# Nanobody substitutions against a DUF4332 protein

The target is a DUF4332 domain-containing protein from Candidatus Woesearchaeota, possibly a single domain of it.

Target sequence: MNILKINTLAEAEKAMKEIGVSTEGIEQMKKKAIHKVIKLKGLDIRAANILKQQILSIGGDLACSKKASMLKGNKTDAILMGTLKQYEQLIPKLEKQPYGLQKIKEKLKSILI

Starting nanobody, numbered sequentially along the chain: EVQLVESGGGTVQPGGSLRLSCEVSGTLSGKFLMGWDRQAPGKQRELVATITSDGDTYYADSVKGRFAISRDKDKNTVYLEMNNLKPEDTAVYYCDVFQLSPSSNLYVDSWGQGTQVTVSS

Every structure here, and every gain, loss or tie in binding, is computed rather than measured.

## CDR2 and neighbouring loops

Q: What's the predicted verdict on Y58R/F98L/L100M?

A: Very unfavourable, so the starting design stays. There, the binder's Phe98 in CDR3 packs against target Arg46, Asn49, Ile50, Leu71 and Tyr99. Its Leu100 touches target Asn49, and its Tyr58 in CDR2 lies on target Gly73 and Asn74. The variant has no reliable pose. Losing so well-connected a ring could explain that, but three residues change together.

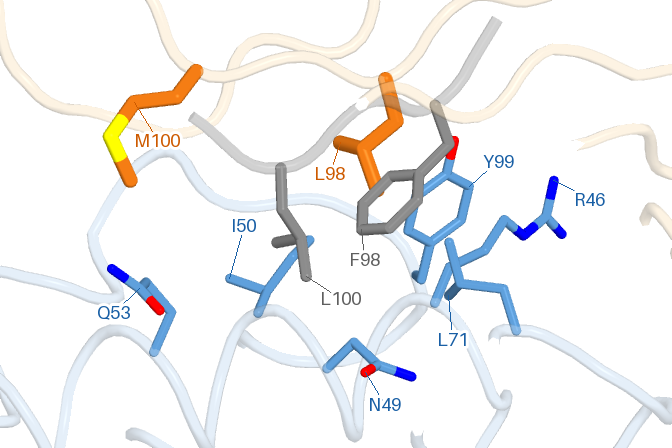
F98L and L100M near target Arg46, Asn49, Ile50 and Tyr99, with old side chains gray, new ones orange and target residues blue. Only one of the repeated predictions is pictured each time, with dashes for its possible hydrogen bonds; some don't hold up in repeat predictions, and the text doesn't count them.

Q: Is Y58S predicted to outperform the starting design at binding?

A: Yes, and it becomes the best design so far. Serine keeps the contact with target Gly73 and adds a hydrogen bond to target Asn74, as does the backbone of the binder's Tyr59. A small polar side chain probably lets this strand settle against the target loop.

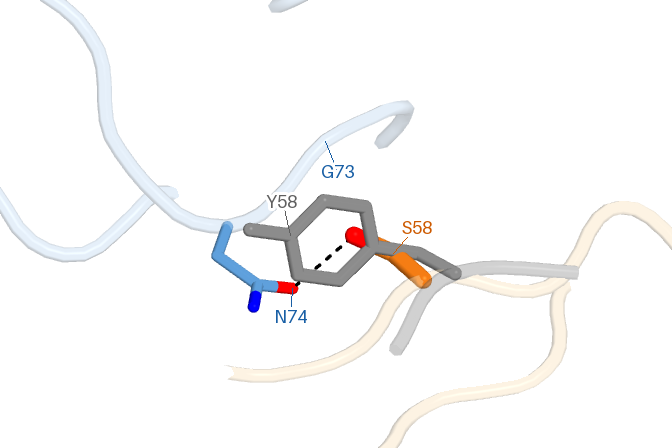
Y58S beside target Gly73 and Asn74.

Q: Does modelled binding survive F32M/T52S intact?

A: Yes, and it improves, so both are carried forward. Binder position 32 only grazes target Leu71 before and after, while position 52 shifts its light touch from target Met70 and Leu71 to Leu71 and Lys72.

Nearby, the binder's Thr50 gains a hydrogen bond to the target's Gly73 backbone, Leu33 reaches target Ile45, and Lys31 meets target Met70. Binder Leu47 leaves target Arg46, and Asp56 loses its salt bridge to target Lys72. The gain may reflect this resettling, and neither substitution can be credited alone.

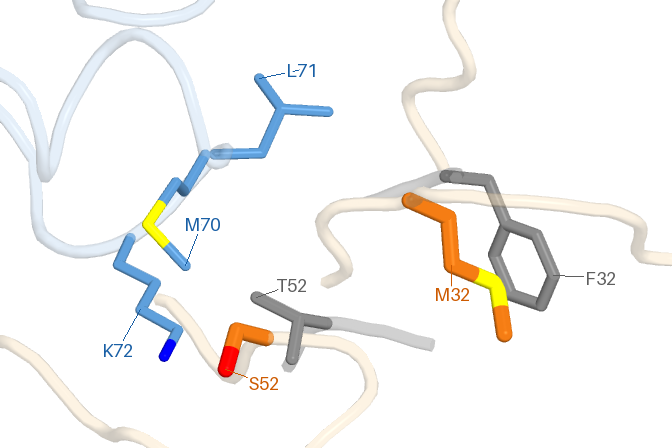
T52S and F32M near target Met70, Leu71 and Lys72.

## CDR1 and CDR3

Q: How does L28I fare in the prediction?

A: Neutral, and it is not kept. Neither leucine nor its isomer makes lasting contact with the target from this CDR1 position, which probably explains the indifference.

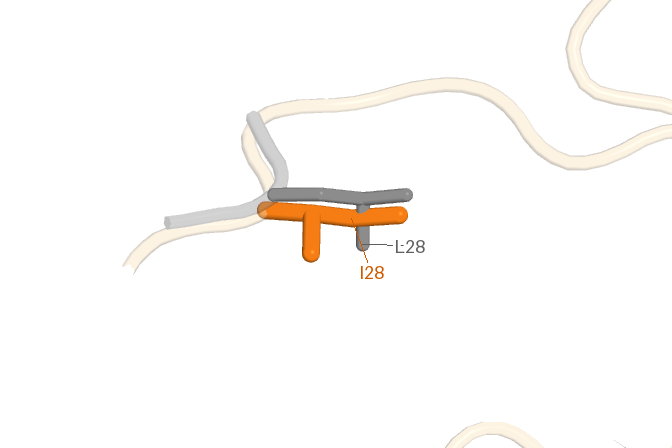
L28I, with no target residue close enough to draw.

Q: Is L33Y/S104D expected to bind better than the best design so far?

A: No, it does far worse, with no dependable pose. The binder's Leu33 had nestled against target Ile45, Arg46 and Leu71, whereas Ser104 only brushed target Gln53. Crowding by the bulkier tyrosine is plausible, though the new aspartate may contribute.

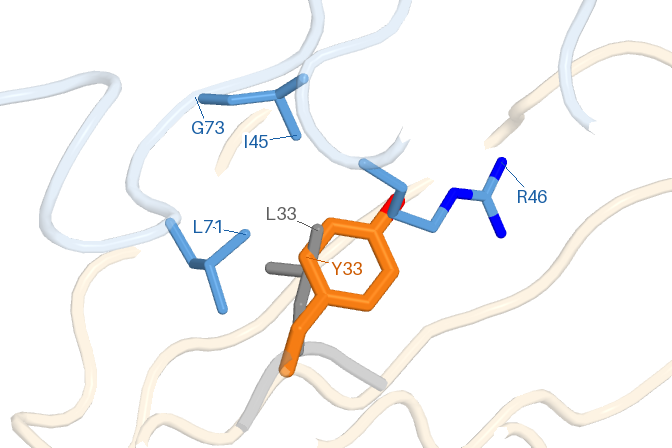
L33Y among target Ile45, Arg46, Leu71 and Gly73.

Q: Does predicted binding come through S58T/F98L intact?

A: No, it weakens sharply, and the model cannot place the binder with confidence. Threonine adds a methyl where serine hydrogen-bonds to target Asn74, and leucine removes the ring lying between target Arg46, Ile50 and Tyr99. Both variants containing F98L lose their pose, which casts suspicion on it without isolating it.

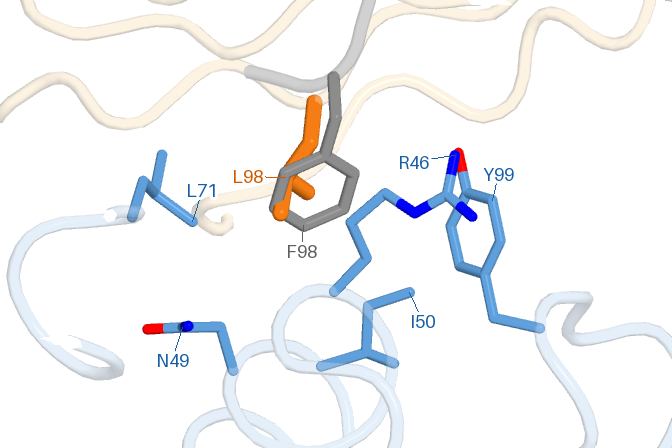
F98L among target Arg46, Asn49, Ile50, Leu71 and Tyr99.

Q: What's the computed verdict on L33W/D56E/F98Y?

A: Strongly unfavourable, without a trustworthy pose. The binder's Leu33 and Phe98 both rest on target Arg46 and Leu71, so enlarging both may overfill a shared space. The longer acid at position 56, which lay against target Lys72, cannot be judged separately here.

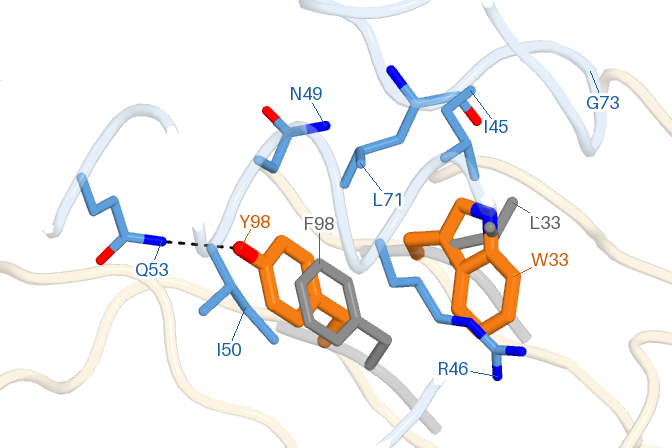
F98Y and L33W near target Ile45, Arg46, Ile50 and Leu71.

Q: Does L33V/S52K/Y107G beat the best design so far in the model?

A: No, it falls far short, and no clear pose emerges. Valine shortens the side chain that reached target Ile45, Arg46 and Leu71. Lysine puts a positive charge near target Lys72, and glycine removes a ring that only skimmed target Gln97. Lost packing, repulsion or a floppier CDR3 could each matter.

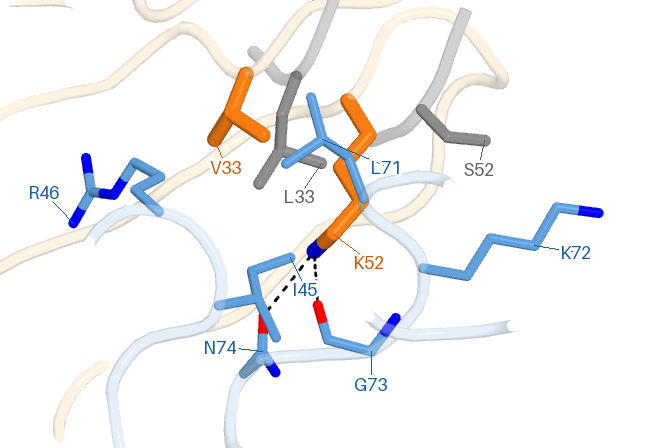
L33V and S52K near target Ile45, Arg46, Leu71 and Lys72.

## Around the target's lysines and Gln53

Q: Is binding predicted to survive M32Y/S58D/S103R?

A: Yes, about unchanged, so the best design so far stands. The binder's Asp58 trades the hydrogen bond to target Asn74 for a salt bridge with target Lys67, and Asp56 regains its bridge to target Lys72. Tyr32 and Arg103 only graze target Leu71 and Gln53 respectively. The gains and losses may simply cancel.

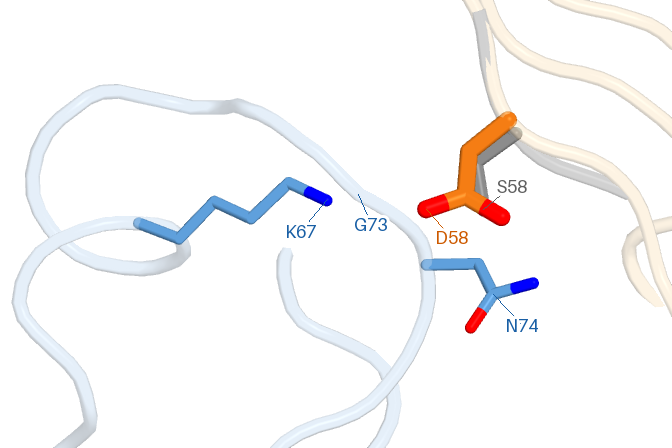
S58D near target Lys67, Gly73 and Asn74.

Q: What does the model make of S101R?

A: Neutral, and serine stays. Both residues hydrogen-bond to target Gln53 through the binder's backbone, so the side chain probably matters little.

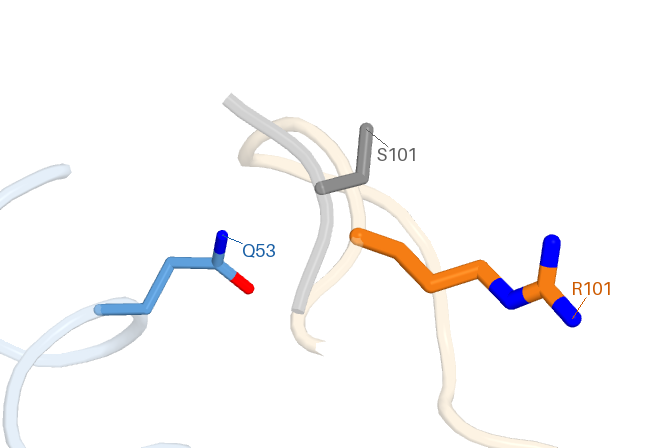
S101R beside target Gln53.

Q: Is S104L/Y107R predicted to outperform the best design so far?

A: No, they perform alike, and neither substitution is kept. Where serine barely reached target Gln53, the binder's Leu104 packs on target Gln53 and Ser57 and makes a backbone hydrogen bond to target Gln54. Arg107 gives up tyrosine's faint touch on target Gln97. The contacts do not explain why the extra packing brings no gain.

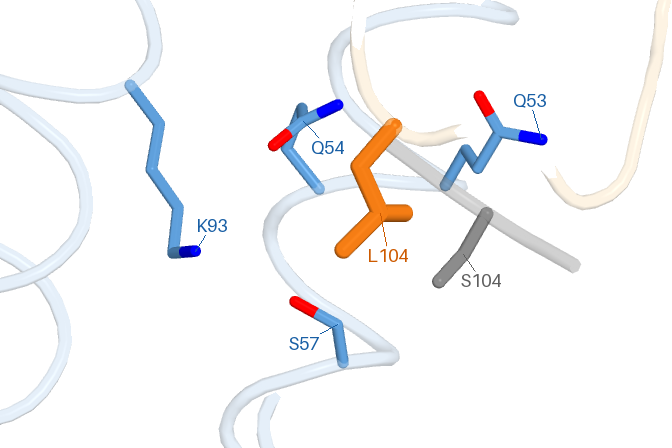
S104L near target Gln53, Gln54, Ser57 and Lys93, with the old binder laid onto the new pose.

Q: Does computed binding hold up under S52R/S101G?

A: No, it weakens, and the variant is dropped. Gly101 keeps the backbone bond to target Gln53. Arg52 goes beyond serine's light touch, packing on target Lys72 and hydrogen-bonding to the target's Met70 backbone. But the binder loses the bond from Thr50 to target Gly73, along with packing by Lys31 on target Met70 and Leu33 on target Ile45. The long arginine may be displacing its neighbours.

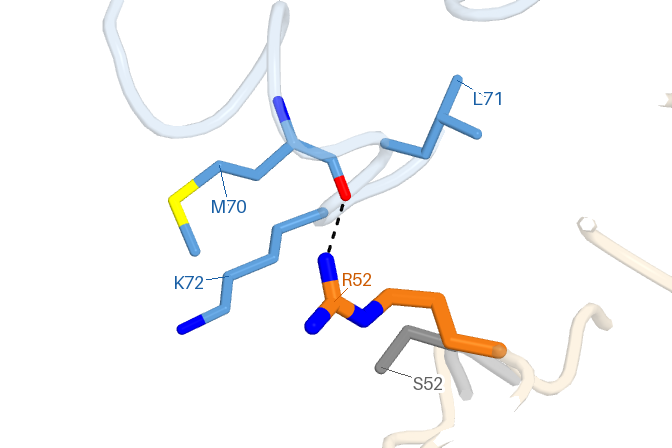
S52R beside target Met70, Leu71 and Lys72.

Q: What's the predicted verdict on S52R/S58G?

A: Unfavourable, with weaker binding, so it is set aside. Arg52 again bonds to the target's Met70 backbone, and now its charge sits close to the like charge of target Lys72, which loses its salt bridge with binder Asp54. The same Thr50 and Leu33 contacts vanish, suggesting arginine as the common cause. Gly58 also abandons serine's hold on target Gly73 and Asn74.

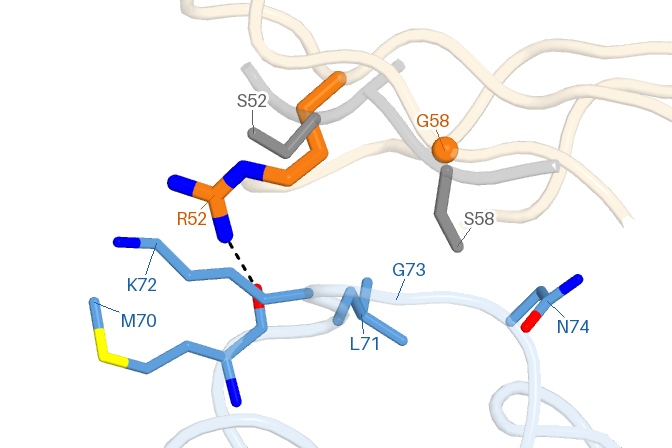
S52R and S58G along target Met70 to Asn74.

## CDR3 and the acidic side of CDR2

Q: Is F98V/L100W expected to outdo the best design so far?

A: No, it underperforms badly and has no credible pose. Valine is probably too short to span target Arg46, Ile50 and Tyr99 as the binder's Phe98 does. Tryptophan also adds bulk where Leu100 lay against target Asn49 and Gln53.

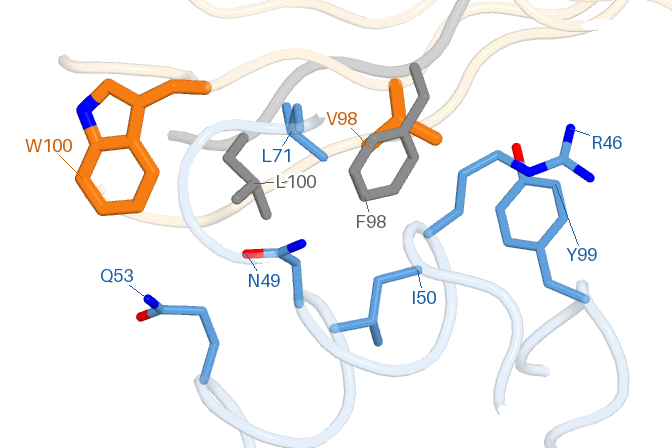
F98V and L100W near target Arg46, Asn49, Ile50, Gln53 and Tyr99.

Q: Does predicted binding survive G30S/D56E/S104T intact?

A: Yes, and it improves greatly, making this the best design so far. The binder's Glu56 keeps aspartate's packing on target Lys72 and, one carbon longer, forms a salt bridge with target Lys67. Ser30, like the glycine before it, has no steady partner, and Thr104 loses serine's slight touch on target Gln53.

CDR3 also rearranges. The backbone bond to target Gln53 passes from binder Ser101 to Asn105, and Tyr107 replaces Leu100 against target Asn49, adding a hydrogen bond. Either the salt bridge or the shifted loop could drive the gain. D56E also appeared in a far weaker variant, so its benefit, if any, depends on its company.

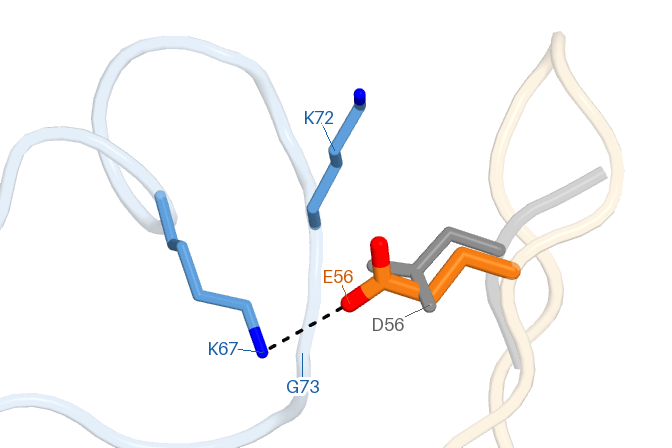
D56E near target Lys67, Lys72 and Gly73.

Q: How does S52T/F98N/D109G come out in the model?

A: Very unfavourable, with no settled pose. Asparagine puts a small polar group in the largely hydrophobic site of the binder's Phe98, and glycine removes Asp109's packing on target Pro98 and Tyr99. Threonine at 52, beside target Lys72, was tolerated in the starting design, so the CDR3 changes are likelier causes.

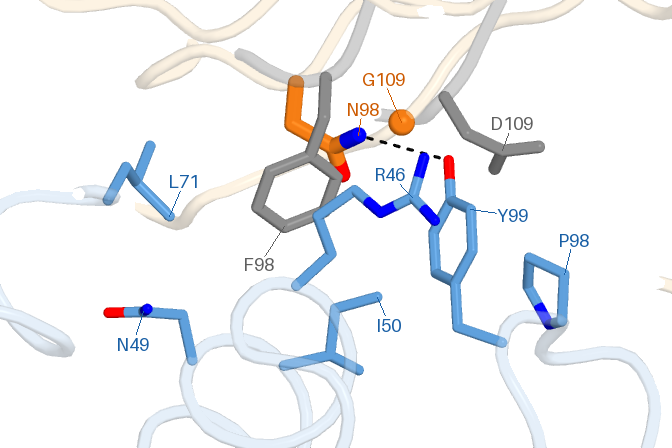
F98N and D109G near target Arg46, Ile50, Pro98 and Tyr99.

Q: Is S52W/S58T/F98Y predicted to outperform the best design so far?

A: No, it does far worse, and its placement is uncertain. All three add bulk at existing contacts: binder position 52 against target Lys72, 58 against target Gly73 and Asn74, and 98 against target Arg46 and its neighbours. Crowding is plausible, but cannot be pinned on one.

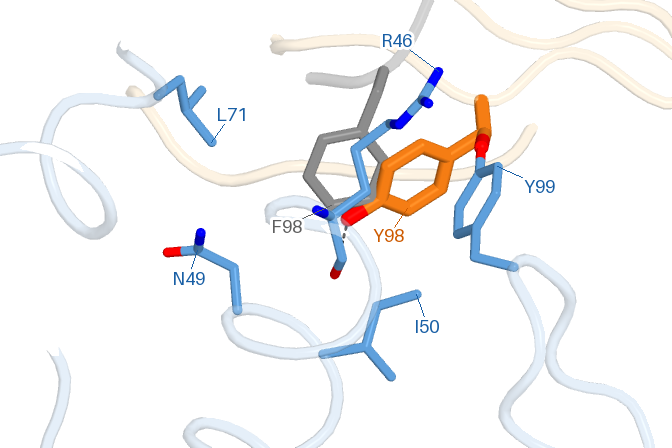
F98Y among target Arg46, Asn49, Ile50, Leu71 and Tyr99.

## What this target wants

The best design overall carries G30S/F32M/T52S/D56E/Y58S/S104T. It is predicted to bind far better than the start, with a confidently modelled interface.

Final sequence: EVQLVESGGGTVQPGGSLRLSCEVSGTLSSKMLMGWDRQAPGKQRELVATISSDGETSYADSVKGRFAISRDKDKNTVYLEMNNLKPEDTAVYYCDVFQLSPSTNLYVDSWGQGTQVTVSS

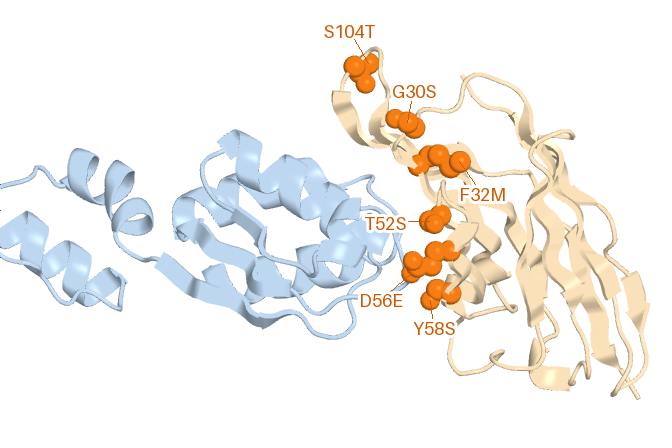
The final complex, target pale blue and binder pale orange, with side chains that differ from the start as orange spheres.

At the centre, the predictions favour the binder's Phe98 and Leu33, hydrophobic side chains that share target Arg46 and Leu71. Every variant changing either loses its pose, although neither is ever changed alone. Around them, binder Asp37 and Asp96 form salt bridges with target Arg46, while Asp96, Asp109 and Trp111 meet target Tyr99. In CDR3, Tyr107 holds target Asn49 and Gln53.

Along the target's Lys67 to Asn74 stretch, the predictions favour acids and small polar residues. Binder Asp54 pairs with target Lys72 and Glu56 with target Lys67, Thr50 bonds to the target's Gly73 backbone, and Ser52 fits against target Lys72. Ser58, bonded to target Asn74, is the one improvement shown in isolation.

The predictions argue against resizing binder positions 33 and 98, and against bulky or positive side chains at 52. The single substitutions at 28 and 101 make little computed difference, and added contacts appear to be of little use when they displace existing ones.